Target, a condensation domain-containing protein from unclassified Caballeronia (possibly one domain of it): MLPLTETQARAVRHAVPASGRRAVFRLPGVPDSERLARALTRVAEQCQALRWRVVDSEDGPRYQVHEYGLNKLEVIDLDVADELGVLSTISMLGDRPLRIDTGAPWAMTLLRGQTASFLVFVCHPGLLDRFSLQPLFRALSQAFSDEPVDARLSLDQQALASADRHSRSR
Starting binder, an 80-residue minibinder: MKIKIEEFDLNGKYIIIYPLDDVVEVDGEEDIVDKAKELKKELDDDFDSDSEASVYRVNGKIFIKFKDDPNVWVVVNIID

In silico complex, binder last:
């Protein structure tokens, strides 16, 4: 189990937050959704934060790392030329309850149009900070292109690097 | 009435979504557009508070489009 920073401890005080962190990326085309789903799985395998859950312990809340990612890529077909329809969908996706303790603390959704699409990520604010959102999409793009994935996300990077230095000898 | 007002900036490949403030209170729905204008002006001195607004209600939320800010939508969530 991984310790929380003071900022993370404040963020996870509520198992379901009033609002999650959201990131939306406009895609110029329509990616193959099965390939994108495999890319997401690969990112979750290499980025521990996407596999974290908060559990109670004697020393307070801690992150438990699941061996597998629990979330699948969601796909919603809609008319992406309808800006109001796209925005109302993004807003609804951001309102869904995200449990960091027992449920899936994040979701990734492809809003699929005929010639363009949007990629919507939402997460519990205790999972990733706002500075990890662009690196997450970069990692997903790398995985989609069969490139090496840089799994160093903001909150995950500090915990992962610290665990590697302490647990790895030689 | 308590509301949460957010701005969706559609100007690039990243849709930038940010709150205009924490949860705020207004007397009623007729005051929401003026509150949104007030908050936008506080964050952007160049915002034209006389800009014409188009208002849409979708799925229990209010969406506002200002004529003079064509790449930005304002989204209002009513908090009960």
């Amino acid at each position: 189990m991984l310790p929380l920073t003071e900022t993370q401890a404040r963020a996870v005080r509520h198992a379901v937050p009033a609002s999650g962190r959201r990131a939306v990326f406009r895609l110029p085309g329509v990616p193959d959704s099965e390939r994108l789903a495999r890319a997401l799985t690969r990112v979750a395998e290499q980025c521990q934060a996407l596999r974290w859950r908060v559990v109670d312990s004697e020393d307070g809340p801690r992150y438990q790392v699941h061996e597998y990612g629990l979330n699948k890529l969601e796909v919603i077909d809609l008319d992406v030329a309808d800006e109001l329809g796209v925005l109302s969908t993004i807003s609804m996706l951001g309102d869904r309850p995200l449990r960091i303790d027992t449920g899936a603390p994040w979701a990734m959704t492809l809003l699929r149009g005929q010639t363009a699409s949007f990629l919507v990520f939402v997460c519990h604010p205790g999972l990733l900070d706002r500075f990890s959102l662009q690196p997450l999409f970069r990692a997903l793009s790398q995985a989609f292109s069969d490139e090496p994935v840089d799994a160093r996300l903001s909150l995950d990077q500090q915990a992962l690097a610290s665990a590697d230095r302490h647990s790895r000898s030689r | 009435m308590k509301i949460k007002i957010e701005e969706f900036d559609l100007n690039g490949k990243y849709i930038i979504i940010y709150p205009l403030d924490d949860v705020v209170e207004v007397d009623g729905e007729e005051d929401i557009v003026d509150k949104a204008k007030e908050l936008k002006k506080e964050l952007d001195d160049d915002f034209d508070s006389d800009s014409e607004a188009s208002v849409y209600r979708v799925n229990g939320k209010i969406f506002i489009k200002f004529k003079d800010d064509p790449n930005v939508w304002v989204v209002v969530n009513i908090i009960d």

The binder faces two neighboring parts of the target. One is a strand, from Arg22 to Arg26, which offers two positive charges with Ala23, Val24 and Phe25 between them. The other is a helix, where Leu84, Leu87 and Ile90 form a greasy surface edged by Ser88, Ser91 and two acids, Glu83 and Asp95. In the starting design, binder strands 1 and 2 run along the target's strand, while strands 4, 5 and 6 cover the helix. Everything below, structures and outcomes alike, is computed by a prediction model, and no experiment has checked it.

Each step tests a pair of substitutions on the current lead, which changes only when a step is predicted to improve on it.

## Step 1: E6Q and I17V

Could E6Q and I17V together give the binder a tighter hold on the target?

Prediction: No, a looser hold. The starting design stays the current lead. Glu6, on strand 1, forms a salt bridge with the target's Arg22, and Gln6 keeps only a hydrogen bond to it. Ile17, on strand 2, packs against the same arginine, while the smaller Val17 has no steady contact. A likely reason is that Arg22 loses both its opposite charge and some of its greasy cover, though the pair can't be separated.

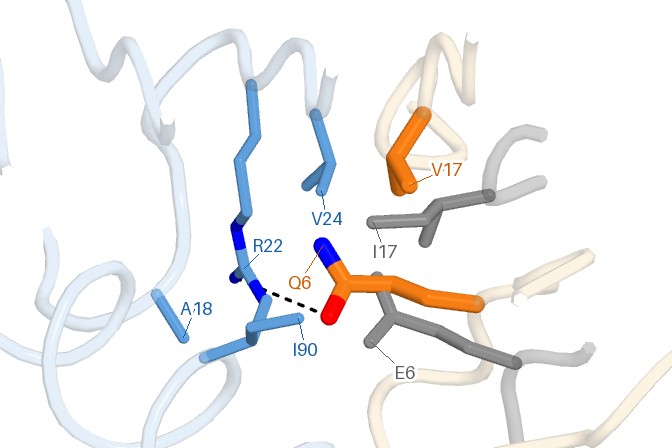
E6Q and I17V near target residues Arg22, Val24 and Ile90, with the old side chains in gray, the new ones in orange and the target's residues in blue. Only one of the repeated predictions is pictured each time, with dashes for its possible hydrogen bonds; the text follows the consensus of the predictions, so the two can differ.

## Step 2: E6D and I17L

Do E6D and I17L bring about stronger binding than that of the current lead?

Prediction: No, binding weakens. The lead is unchanged. Asp6 keeps the negative charge of Glu6 on a shorter side chain, and Leu17 keeps the size of Ile17 in a different shape. The model no longer places the binder with confidence, so the new contacts can't be read. Perhaps the shorter acid reaches Arg22 less well, but the contacts don't settle it.

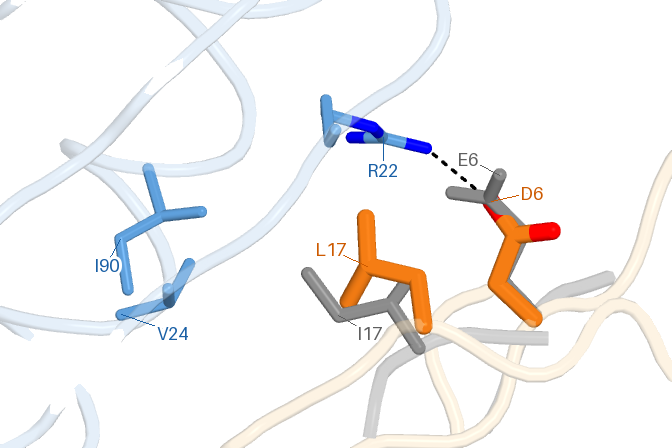
E6D and I17L near target residues Arg22, Val24 and Ile90.

## Step 3: K61L and V75A

Might K61L and V75A reduce how well the binder holds onto the target?

Prediction: No, the hold becomes firmer. Both substitutions carry forward into a new lead. Lys61, on strand 5, hydrogen-bonds to the target's Ser91 and forms a salt bridge with Asp95. Leu61 gives these up and packs on Ser88 instead. Elsewhere, the binder's Lys4 now pairs with Asp95, Asn59 gains contacts with Ser88, and Lys65 loses its salt bridge with Glu83. Residue 75, on strand 6, has little contact either way. One inference is that Asp95 still has a positive partner, so losing Lys61 costs less than it might.

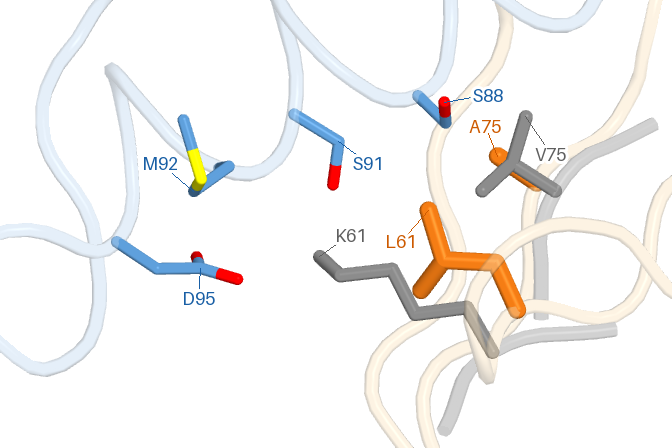
K61L and V75A near target residues Ser88, Ser91, Met92 and Asp95.

## Step 4: L10S and V58K

Could L10S and V58K give the binder a tighter hold on the target?

Prediction: Yes, a tighter hold. Both join the current lead. On strand 1, Leu10 packs on the target's Glu83 and Leu87, and Ser10 trades that for a hydrogen bond to Arg26. On strand 4, Val58 packs on Leu84. Lys58 keeps that contact, adds Gly85 and forms a salt bridge with Asp82. The new pairing of opposite charges probably helps, but the two substitutions come together and neither can claim the gain.

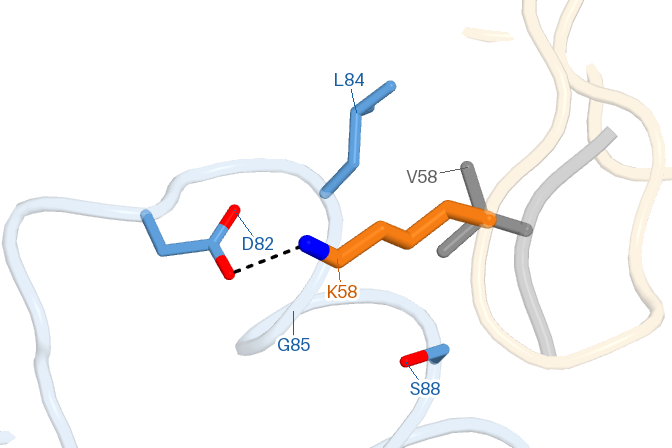
V58K near target residues Asp82, Leu84, Gly85 and Ser88.

## Step 5: E6W and Y56W

Do E6W and Y56W bring about stronger binding than that of the current lead?

Prediction: No, binding weakens, and by a large margin. The lead stays as it is. Glu6 is the salt-bridge partner of Arg22, and Tyr56, on strand 4, packs on Leu84. With tryptophan at both places, the model finds no dependable placement for the binder. Trp6 is bulky and uncharged, so it can't replace the salt bridge, which may be part of the trouble.

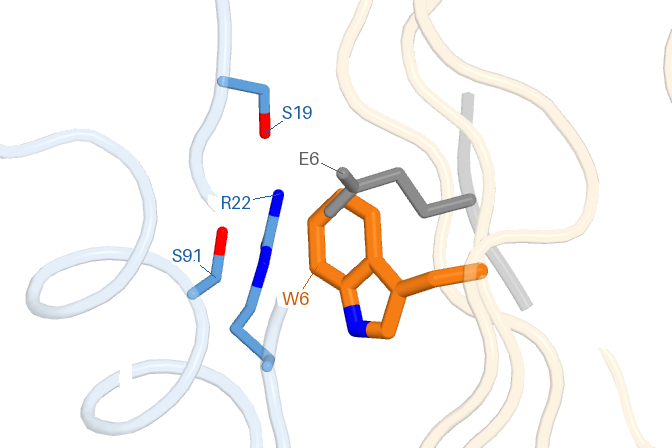
E6W near target residues Ser19, Arg22 and Ser91.

## Step 6: F8M and K58Y

Would F8M and K58Y reduce how well the binder holds onto the target?

Prediction: Yes, the hold is reduced. Neither is kept. Phe8, on strand 1, packs on Leu87, Ile90 and Ser91, and Met8 loses Ile90. Tyr58 still packs on Leu84 and Gly85 and touches Asp82, but a hydrogen bond replaces the salt bridge that Lys58 makes there. Ser10 and Gly12 even gain backbone hydrogen bonds to Arg26, so the contact list is mixed. The lost charge pairing at Asp82 is one plausible reason for the result.

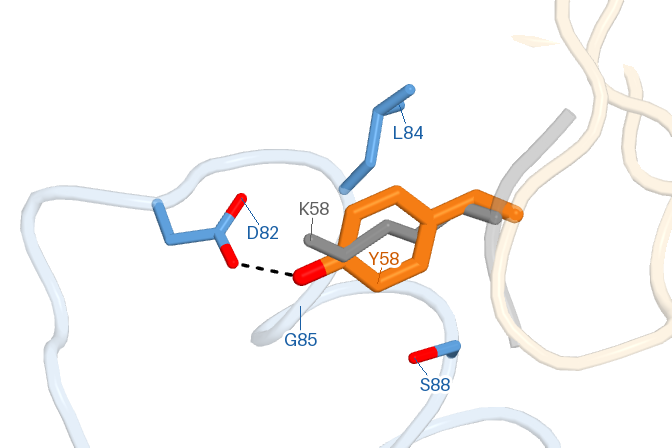
K58Y near target residues Asp82, Leu84, Gly85 and Ser88.

## Step 7: E6V and F8Y

Could E6V and F8Y give the binder a tighter hold on the target?

Prediction: No, a much looser hold. The lead remains. Val6 has no charge to offer Arg22, and Tyr8 brings a polar hydroxyl to a spot where Phe8 packs on Leu87 and Ile90. Confidence in the binder's placement is lost, so no new contacts can be trusted. Losing the charge at position 6 is a reasonable suspect, but the step doesn't isolate it.

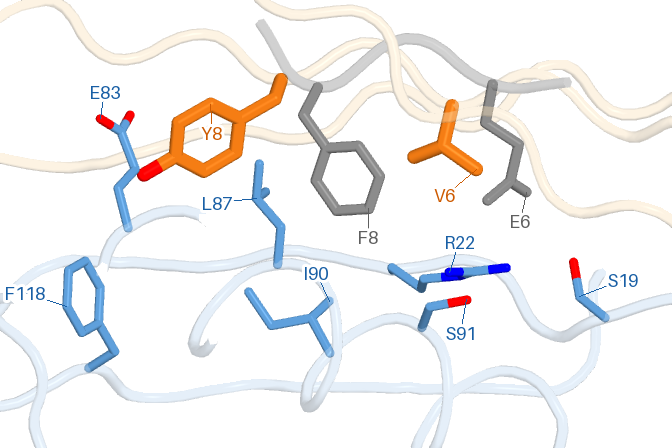
E6V and F8Y near target residues Arg22, Leu87 and Ile90.

## Step 8: K13M and I17M

Do K13M and I17M bring about stronger binding than that of the current lead?

Prediction: No; binding matches the lead, which is kept. Residue 13 sits in the loop between strands 1 and 2. Met13 keeps the backbone pairing with Arg26 and adds packing on Phe25. Met17 still covers Arg22 and swaps Ile90 for Val24. Methionine is greasy and close to isoleucine in size, which may be why so little changes.

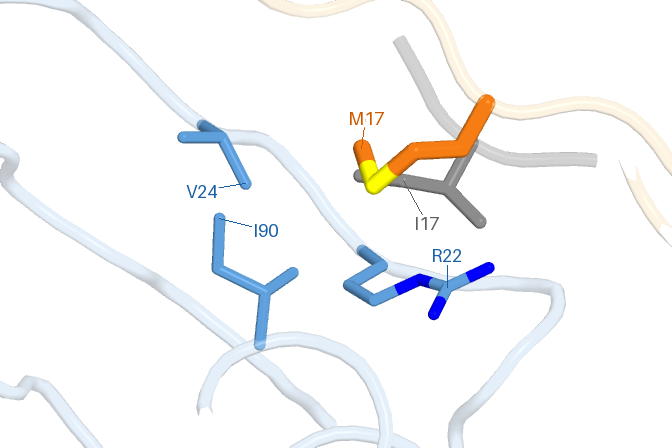
I17M near target residues Arg22, Val24 and Ile90.

## Step 9: K13D and L61Y

Do K13D and L61Y reduce how well the binder holds onto the target?

Prediction: No, the hold becomes firmer. Both carry forward into a new lead. Asp13 keeps the backbone pairing with Arg26 and now packs on Phe25 and Arg26. Tyr61 reaches further than Leu61, packing on Ser88, Ser91 and Met92 and hydrogen-bonding to Asp95 and to the backbone of Met92. The binder's Asn77 also gains a hydrogen bond to Asp95, while Ile15 loses a contact with Phe118. Tyrosine probably suits this spot because it is both aromatic and polar, though Asp13 may share the credit.

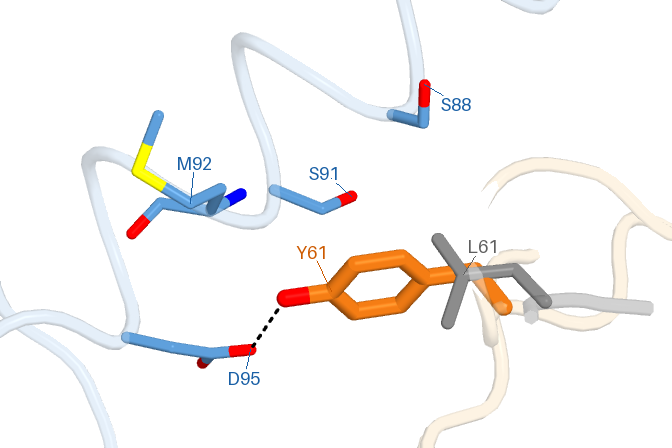
L61Y near target residues Ser88, Ser91, Met92 and Asp95.

## Step 10: D9K and N11I

Could D9K and N11I give the binder a tighter hold on the target?

Prediction: No, the hold stays similar, and the lead is unchanged. Both residues are on strand 1, but neither has steady contact with the target before or after. That fits the flat result, even though D9K reverses a charge.

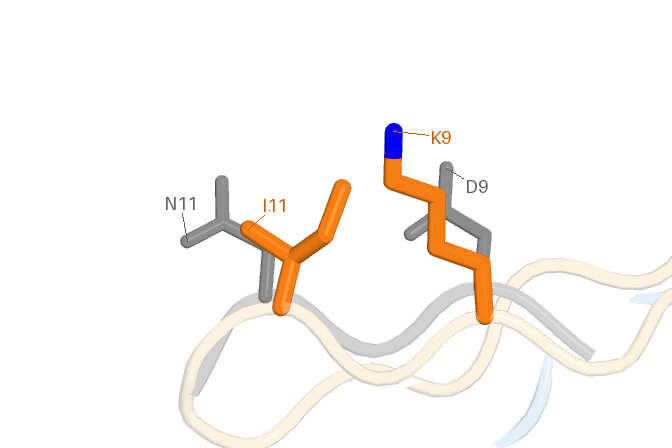
D9K and N11I, with no target residue close enough to be drawn.

## Step 11: I17T and Y56R

Do I17T and Y56R bring about stronger binding than that of the current lead?

Prediction: No, binding weakens. The lead stays. Ile17 packs on Arg22 and pairs with it backbone to backbone, and Thr17 keeps only a marginal contact. Arg56 still packs on Leu84, as Tyr56 does. Tyr14 also loses Phe137, and Asn59 no longer packs on Ser88. Threonine is smaller and more polar than isoleucine, so weaker cover over Arg22 may contribute.

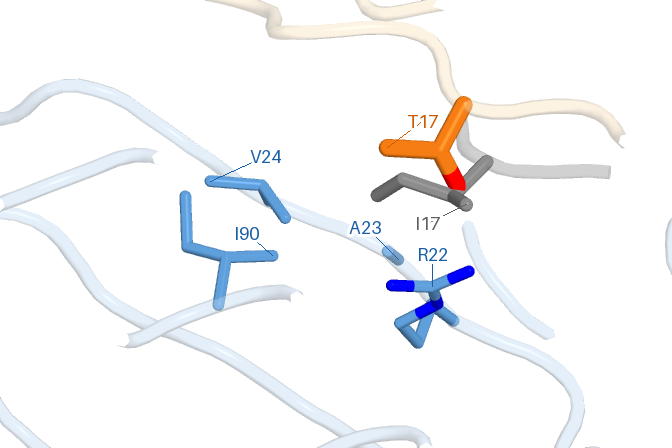
I17T near target residues Arg22, Ala23, Val24 and Ile90.

## Step 12: E6L and F63Y

Would E6L and F63Y reduce how well the binder holds onto the target?

Prediction: Yes, the hold is greatly reduced. Neither is kept. In the lead, Glu6 forms a salt bridge with Arg22 and a hydrogen bond to Ser19, despite lying near the like-charged Asp95. Phe63, on strand 5, packs on Leu84, Leu87 and Ser88. After the change, the model has no reliable placement for the binder. Leu6 can't make the salt bridge, a likely but unproven cause.

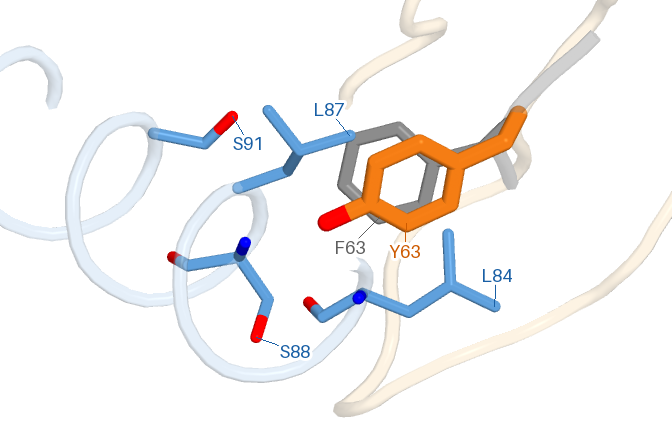
F63Y laid onto the earlier design's pose, near target residues Leu84, Leu87, Ser88 and Ser91.

## Step 13: K37R and E52D

Could K37R and E52D give the binder a tighter hold on the target?

Prediction: No, the hold stays similar, and the lead stands. Residue 37 is on the binder's helix and residue 52 is in a loop, both without steady target contact. Each substitution also preserves its charge, so a neutral result is unsurprising.

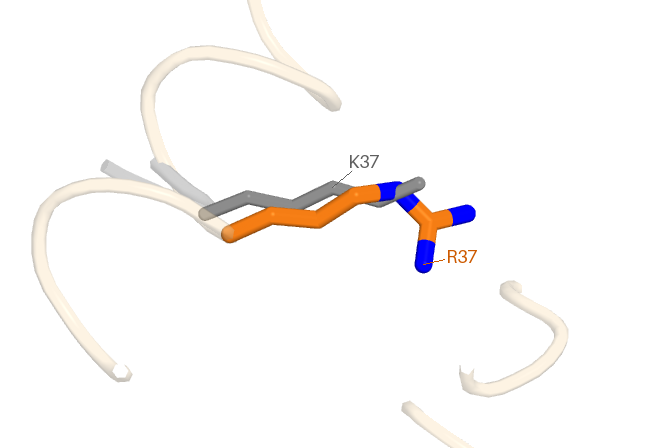
K37R, with no target residue close enough to be drawn.

## Step 14: Y18D and Y61L

Do Y18D and Y61L bring about stronger binding than that of the current lead?

Prediction: No, binding weakens. The lead is kept. Residue 18, on strand 2, has no steady target contact as either tyrosine or aspartate. Leu61 packs only on Ser88, giving up Ser91, Met92 and both hydrogen bonds made by Tyr61, and Asn77 loses its bond to Asp95. The missing tyrosine contacts are the likelier reason, although Y18D isn't ruled out.

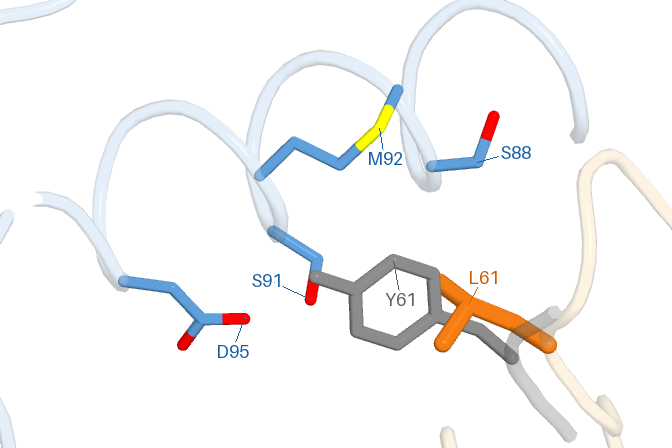
Y61L near target residues Ser88, Ser91, Met92 and Asp95.

## Step 15: D13G and I17T

Do D13G and I17T reduce how well the binder holds onto the target?

Prediction: Yes, the hold is reduced. Gly13 keeps the backbone pairing with Arg26 but has no side chain to pack on Phe25 and Arg26. Thr17 still packs on Arg22 and hydrogen-bonds to its backbone, while Tyr14 loses Phe137. Lost side-chain cover is a fair inference, with the blame shared between the two.

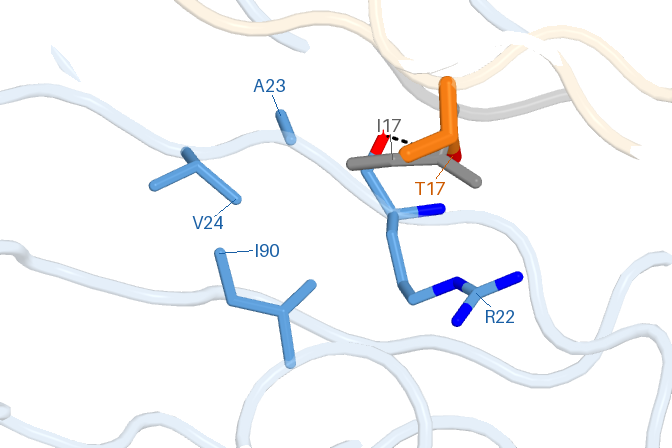
I17T near target residues Arg22, Ala23, Val24 and Ile90.

## What this target wants from a binder

The lead from step 9 is the best design overall, and it is predicted to bind far better than the start. It carries L10S, K13D, V58K, K61Y and V75A: MKIKIEEFDSNGDYIIIYPLDDVVEVDGEEDIVDKAKELKKELDDDFDSDSEASVYRKNGYIFIKFKDDPNVWVAVNIID

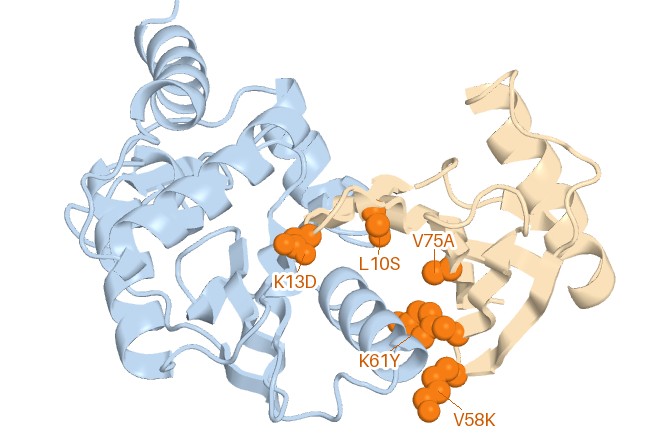
The whole complex, with the target in pale blue, the binder in pale orange and the side chains that differ from the start as orange spheres.

Against the target's strand, the predictions favor an acid at position 6, facing Arg22. All five replacements there do worse, and the three greasy ones do much worse, though each has a partner substitution. Position 17 favors a greasy side chain of good size: isoleucine serves well and methionine matches it, while valine, leucine and threonine all appear in weaker pairs. At position 13, aspartate is in the best design, lysine and methionine look interchangeable in an earlier one, and glycine is best avoided.

Against the helix, the predictions favor keeping Phe8 and Phe63 on the leucines, and Tyr56 on Leu84. Lysine at position 58 suits Asp82, and tyrosine at position 61 suits the mix of serines, Met92 and Asp95. Positions 9, 11, 37 and 52 lie away from the target, and the changes tried there make little difference.

The broad advice is to match the charges at Arg22, Asp82 and Asp95, keep the leucines covered with aromatic side chains, and avoid trading away the acid at position 6. Because every step changes two residues, these remain well-supported guesses, best tested one substitution at a time.